The target was an Lrp/AsnC family transcriptional regulator from Pseudomonadota: MKQAGILRIVAVVDPTEVRYKADAMIGIKVAPGYSVEQVSKRLGESPDVVYILWVTGRYDLLIEIVTNDMQKFHQFLEKEIHSQPDIAASETMSVLKNFKNQFLLKYDWN

The starting antibody Fv, numbered sequentially along each chain: VH: QVQLQQSGPGLVKPSGTLSLTCAVSGASIGGRDFWSWVRQSPGRGLEWIGGIIPAINTNYSPSLKSRVTMSVDQPKNQFSLHLTSVTAADTAVYYCARHWGNNAYWGQGTLVTVSS VL: DIQLTQSPSSLSVSVGDRVTITCRASQAIDYSLAWYQQKPGKAPKLLLYAADWLQSGVPSRFSGSGSGTDFTLTISSLQPEDFATYYCQHYGPLLFFGGGTKVEIK

Structure prediction before any mutation:
């Protein structure tokens, strides 16, 4: 069976170790009538959203937003999260410290 | 304050077309909200018929999608349901709704009877 | 196409009783399940979503649990206003309702 290629993403910066003012994880539940793909596409248009993960468990999406402007962060929450009809619920978790910022890439996946 | 007001005939002949309209006040239908029709009968309980996000997508219940269409009239701030080839099994109370969460709103309900 | 099977179809109970209603999905739906309450002549009212998140304004005696295929609505101490029919609903791009559970006074 042919094995598909692997997308490799290398994180080079820990947001909490540089001069960013806000680093938060947001758990998202998608509202009825909307798809995860539609919500992900909309949120991905923001340059401050650093990744969007479709997950199992209590949330549908996990996103991280990083910005050096707390007012911009609060405007993002109000405009893109709390006022939007495609989000049923959200939970914002400010990052206090990033203990490890490494994606494990295995070149030998046998 | 959002209100949904239903209108349409309560009696439809077999093989005819059921047509209902939901007029929306207190909000614009032209946004990205999810507008739907739900029906209820004693034999089947609640049944979602279909939903529309204007200018984005329309989805219908798989069991009804061959007979149902929904449409939006943005100038009138209304959305409509059309169900063709009706039988007695389509007799039900029909609700329009804006699903969900803190913004859930329902119409008053319309009993539609399919009878000759 | 997703089928939701509620049980029981009806309950005869007294004020103060603990009430448990189950909903089983024909395939895994993760946490995408809502519970509705409906009184005669009225539109359904949302109680819970995401399996166990309480809608604003709903009394804390209502709780939900479950994930995947098996879900439960619990009323910890039934009040007179809780006599109604309860529906589970799976939601996504398409919506599916369960058959309902009528909670009646004994």

Every structure and binding outcome here was predicted by computer, and none was measured in an experiment.

Following heavy F34Y and light S32P, predicted binding to the target was reduced. Heavy F34 had rested against target P32, G33 and Y34, with a backbone hydrogen bond to the last, while light S32 had only grazed target D60. The candidate could not be placed reliably. An added hydroxyl may have crowded the ring's seat, or proline may have distorted the light loop.

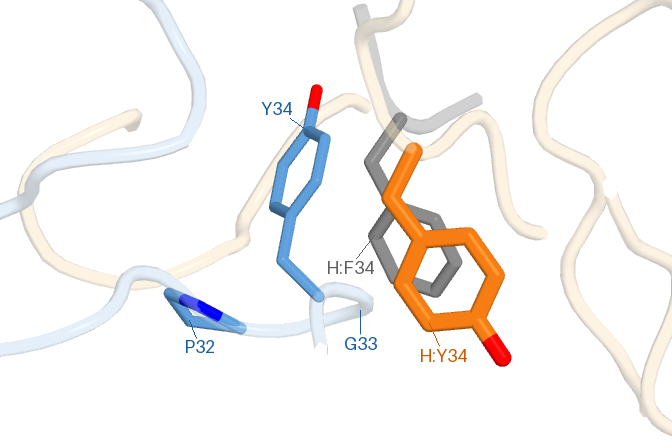
Heavy F34Y overlaid on the earlier pose near target P32, G33 and Y34, with the old side chain gray, the new one orange and target residues blue. Here and below, any dashes link polar atoms that lie close in one sampled model; a bond that most other predictions lack is treated as absent in the text.

The binder was next changed by heavy R32L and light G92D, and modelled binding was impaired. The arginine had formed a salt bridge with target D86 and hydrogen bonds with target Q84 and Y34. The glycine had bonded backbone to backbone with target G33. No dependable pose emerged, but leucine lacks arginine's charge and side-chain hydrogen bond donors, which made it one suspect.

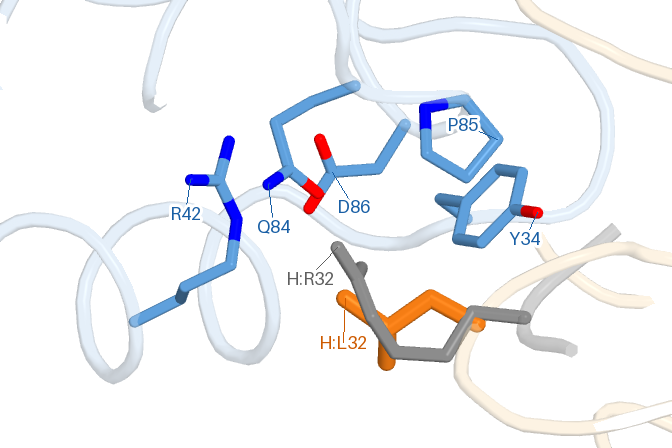
Heavy R32L beside target Y34, R42, Q84 and D86.

Model output for light Y49S and G92Y showed essentially unaltered binding, so the start remained the working design. Serine gave up most of the packing against target A88 and A89, while the new tyrosine traded the bond to target G33 for contact with target Y34 and S35. Losses and gains may have cancelled, or neither mattered much.

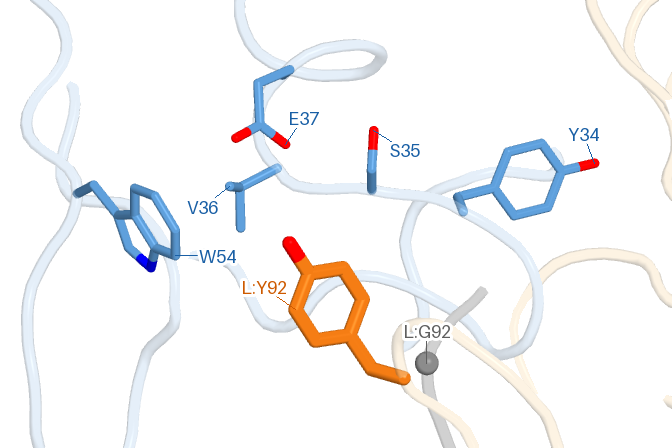
Light G92Y near target Y34, S35 and E37.

For the candidate with heavy F34H and light D30H, the interface was predicted to bind worse. Light D30 had merely brushed target V55 to G57, whereas heavy F34 had lain against target P32 to Y34. A smaller, more polar ring might have suited that spot less, though the pose was too uncertain to tell.

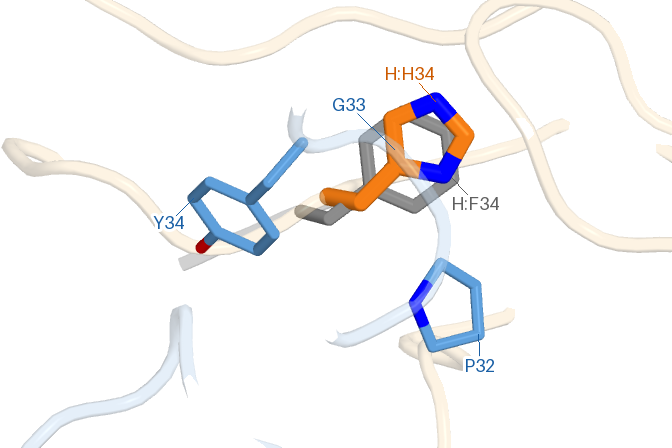
Heavy F34H overlaid on the earlier pose, with target P32, G33 and Y34.

For heavy D33L, the computed binding verdict was unfavorable. The aspartate had made only glancing contact with target Y34 and P85, yet without it the model found no convincing arrangement. The contacts did not explain this; perhaps the aspartate helped shape its own loop.

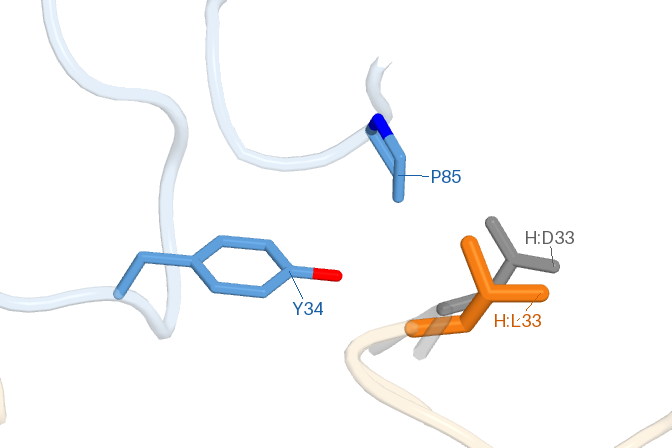
Heavy D33L near target Y34 and P85.

The interface after light P93E was predicted to be far more stable, and this candidate became the working design. Glutamate lay against target S35, as proline had. Elsewhere, heavy W100 moved from target P32 to target S83, Q84 and P85, and light A50 left target K29. Removing a rigid proline may have let the antibody settle differently. However, a similar tryptophan shift had appeared in the neutral light Y49S and G92Y candidate, so that movement alone was an incomplete explanation.

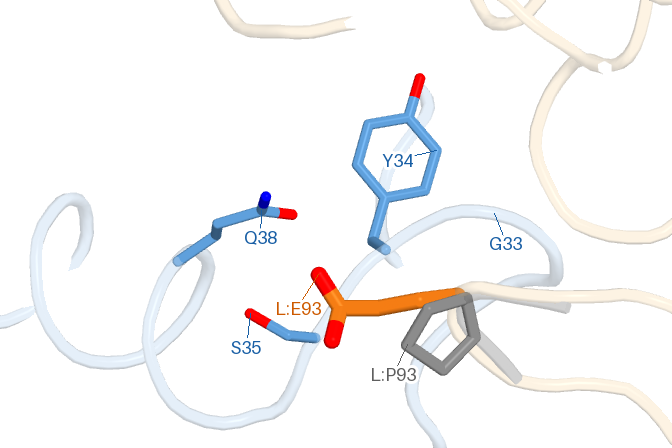
Light P93E beside target G33, Y34, S35 and Q38.

Following heavy W100R with light D30E and Y91W, predicted binding was enhanced, and all three mutations were kept. Arginine stayed against target P85 and hydrogen bonded to the backbone of target S83. Glutamate, a carbon longer than aspartate, reached the backbone of target G57, and the new tryptophan retained contact with target P32. Heavy H99 also met that proline and light S32 bonded to target K29, although heavy F34 lost its hold on target Y34. The new hydrogen bonds plausibly helped, but this candidate could not apportion credit.

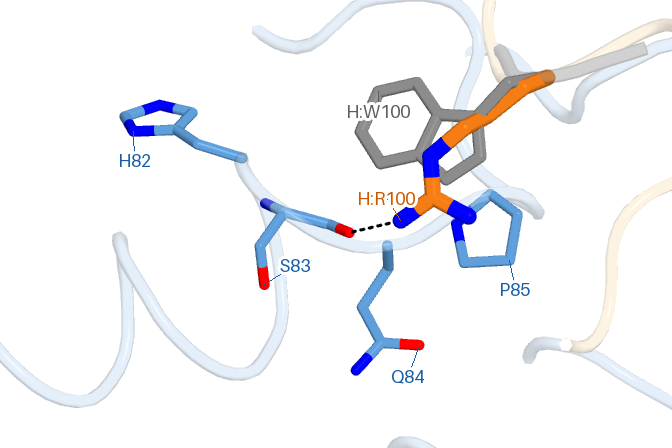
Heavy W100R alongside target H82, S83, Q84 and P85.

The binder was then changed by heavy G101A and A104V. What followed was stronger predicted binding, and both joined the working design. Alanine preserved the bond between its backbone and that of target P85, while heavy position 104 had no lasting target contact before or after. The contacts offered no explanation, though a stiffer or better supported loop was one possibility.

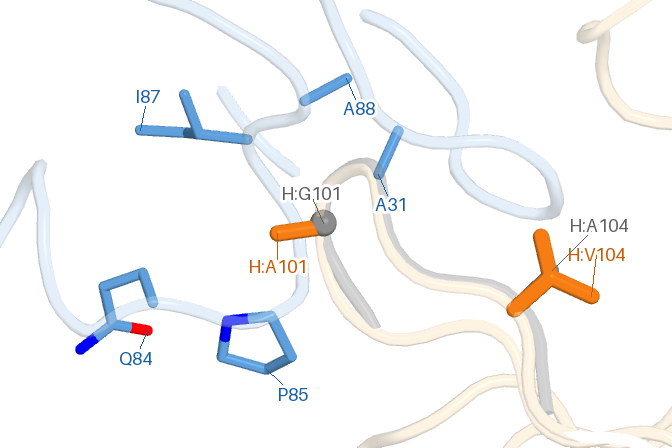
Heavy G101A and A104V, with target A31, P85 and A88.

Model output for heavy A101G and light L95Q indicated impaired binding. The restored glycine kept the backbone bond to target P85, but glutamine only skimmed target P32, where leucine had nestled. New heavy-chain contacts with target P32 and G33 did not make up the difference. Either a looser loop or the loss of a nonpolar partner for the proline could have been responsible.

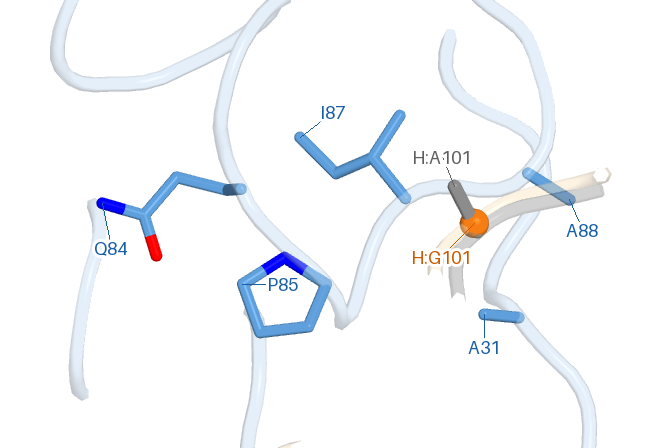
Heavy A101G near target A31, Q84, P85 and A88.

With heavy D33S and A101I, the interface was expected to bind far worse. The aspartate had lightly touched target P85, and the alanine had bonded to its backbone. No trustworthy pose remained. Branched isoleucine may have been too bulky for so close an approach, but replacing heavy D33 had already proved costly on its own.

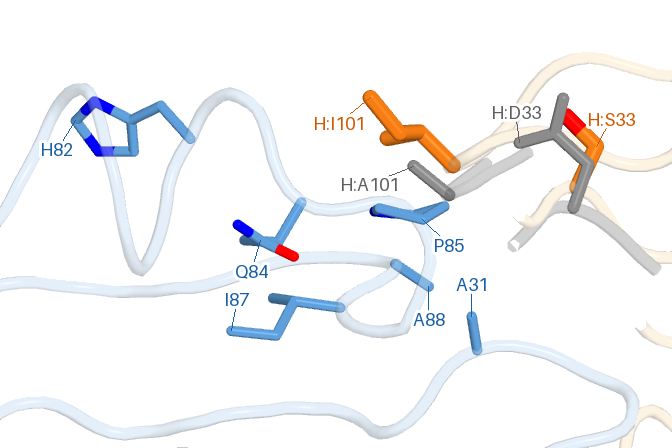
Heavy A101I and D33S, with target A31, Q84, P85 and I87.

On heavy I53N with light Y49N and D52S, the modelled verdict was strongly unfavorable. Heavy N53 lost most of isoleucine's packing against target Y34, and light S52 lost the salt bridge to target R58. Light position 49 stayed at the fringe of target A88 and A89. Giving up a hydrophobic contact and a charge pair together probably outweighed a new contact between heavy I56 and target Y34.

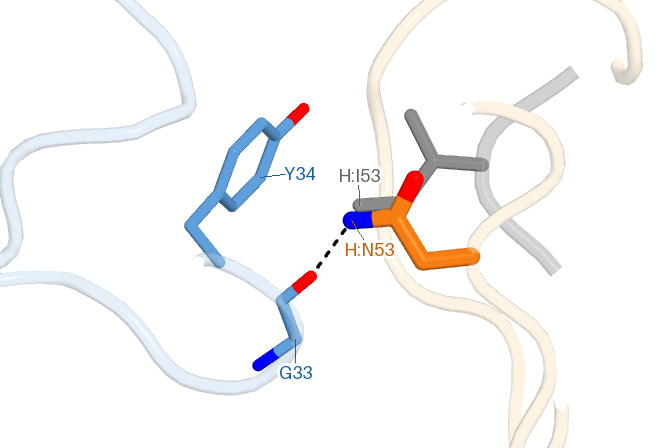
Heavy I53N beside target G33 and Y34.

After light Y31E, G92V and E93L, the interface was predicted to be much less stable. The tyrosine had covered target G57 and R58, which glutamate scarcely reached. Valine kept the backbone bond to target G33, and leucine lay against target G33 and Y34 instead of S35. The missing aromatic ring was a plausible cause, as was the removal of light E93.

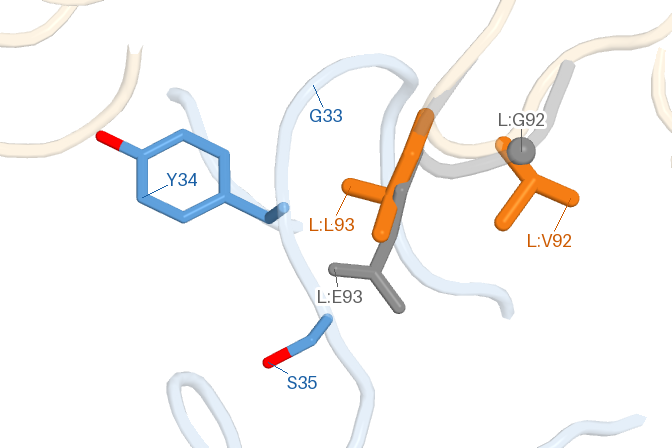
Light E93L and G92V near target G33, Y34 and S35.

Following heavy R32M and N59T, computed binding was reduced. Methionine retained the backbone hydrogen bond to target Y34 but lost arginine's interactions with target Q84, P85 and D86. Threonine gave up only a faint contact with target G33, and light E93 ended up near the similarly charged target E37. Together with the earlier leucine result, this suggested that arginine was worth having despite the nearby positive charge of target R42.

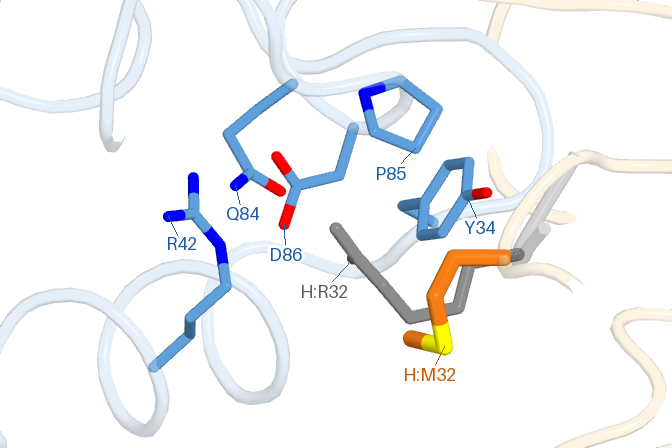
Heavy R32M among target Y34, R42, Q84, P85 and D86.

Light D52Y and L95I changed the binder next, and the prediction was impaired binding. Tyrosine could not maintain the salt bridge to target R58. Isoleucine made only marginal contact with target P32, and heavy H99 lost that proline as heavy F34 gained it. Either the missing charge or the altered branching might have done the damage.

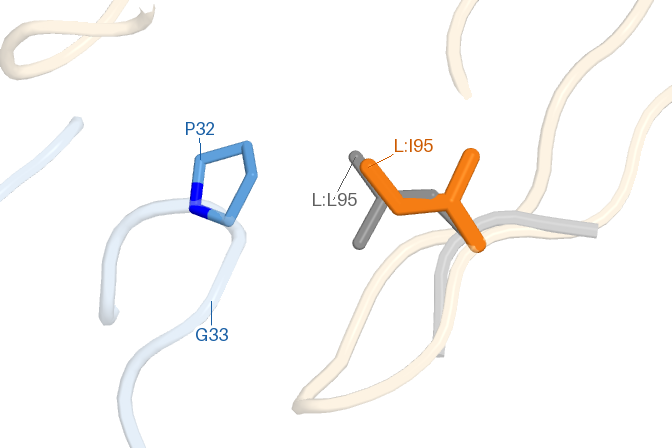
Light L95I beside target P32 and G33.

Model output for light E30V pointed to weaker binding. Valine's short, nonpolar side chain could not hydrogen bond to the backbone of target G57, and no other contacts changed. This lone mutation supported the idea that the glutamate contributed through that bond.

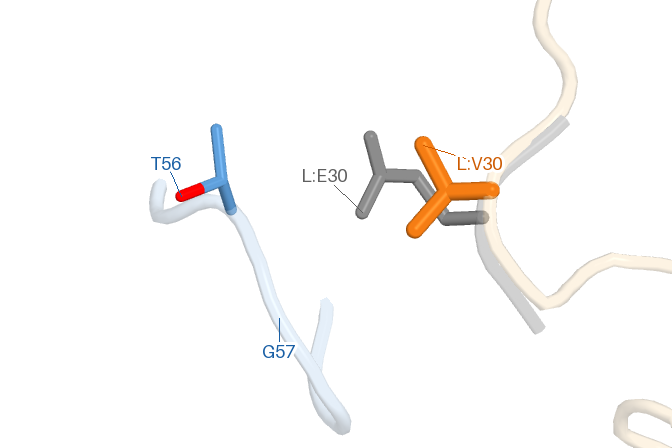
Light E30V near target T56 and G57.

For the light L95Y candidate, the interface was predicted to bind far worse. Tyrosine still lay against target P32 and even hydrogen bonded to its backbone. Heavy F34 regained target Y34 and light W53 met target K29, but heavy H99 lost target P32. The contacts did not readily explain so large a drop, though the bigger ring may have disturbed how the two chains fitted around the proline.

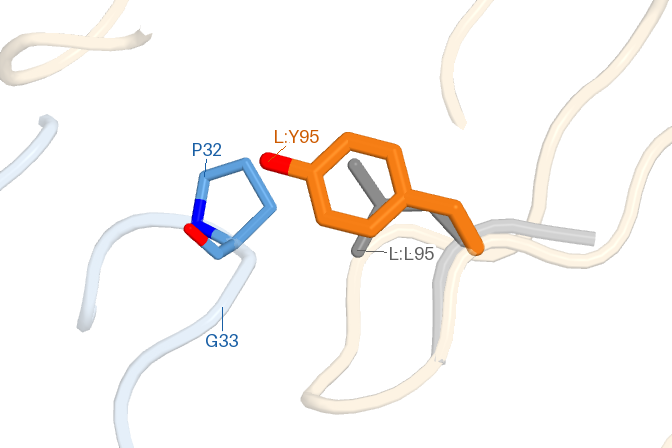
Light L95Y beside target P32 and G33.

The best design overall carried heavy W100R, G101A and A104V with light D30E, Y91W and P93E. It had a confidently modelled interface and was predicted to bind far better than the start: VH: QVQLQQSGPGLVKPSGTLSLTCAVSGASIGGRDFWSWVRQSPGRGLEWIGGIIPAINTNYSPSLKSRVTMSVDQPKNQFSLHLTSVTAADTAVYYCARHRANNVYWGQGTLVTVSS VL: DIQLTQSPSSLSVSVGDRVTITCRASQAIEYSLAWYQQKPGKAPKLLLYAADWLQSGVPSRFSGSGSGTDFTLTISSLQPEDFATYYCQHWGELLFFGGGTKVEIK

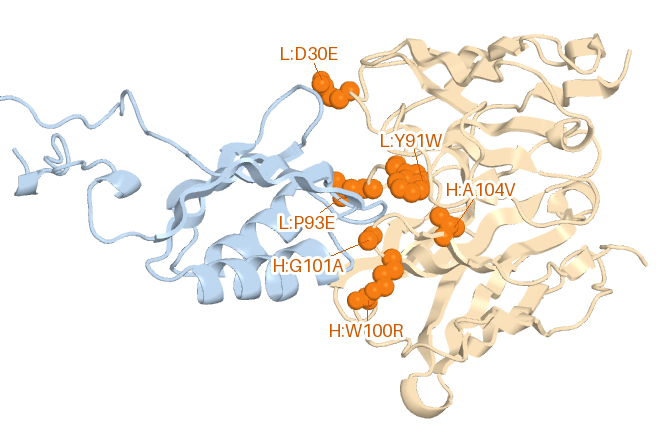
The final complex, with the target pale blue, the binder pale orange and side chains that differ from the start shown as orange spheres.

The predictions favored a snug, largely nonpolar fit around target P32 to Y34. Light W91, light L95 and heavy H99 surrounded the proline, heavy F34 and the backbone of light G92 met target G33, and heavy I53 lay against target Y34. Beside target S35, glutamate in place of proline at light position 93 gave the clearest single gain.

On either side, they favored long or charged side chains with polar partners: heavy R32 for target Q84 and D86, heavy R100 for the backbone of target S83, light E30 for the backbone of target G57, and light D52, alongside aromatic light Y31, for target R58. Small heavy A101, paired with heavy V104, suited the approach to target P85.

The changes to avoid were most clearly heavy D33L, light E30V and light L95Y, each of which lowered predicted binding alone. Evidence from combined mutations also argued against removing either salt bridge, making the hydrophobic contacts more polar, or putting a bulky residue at heavy position 101.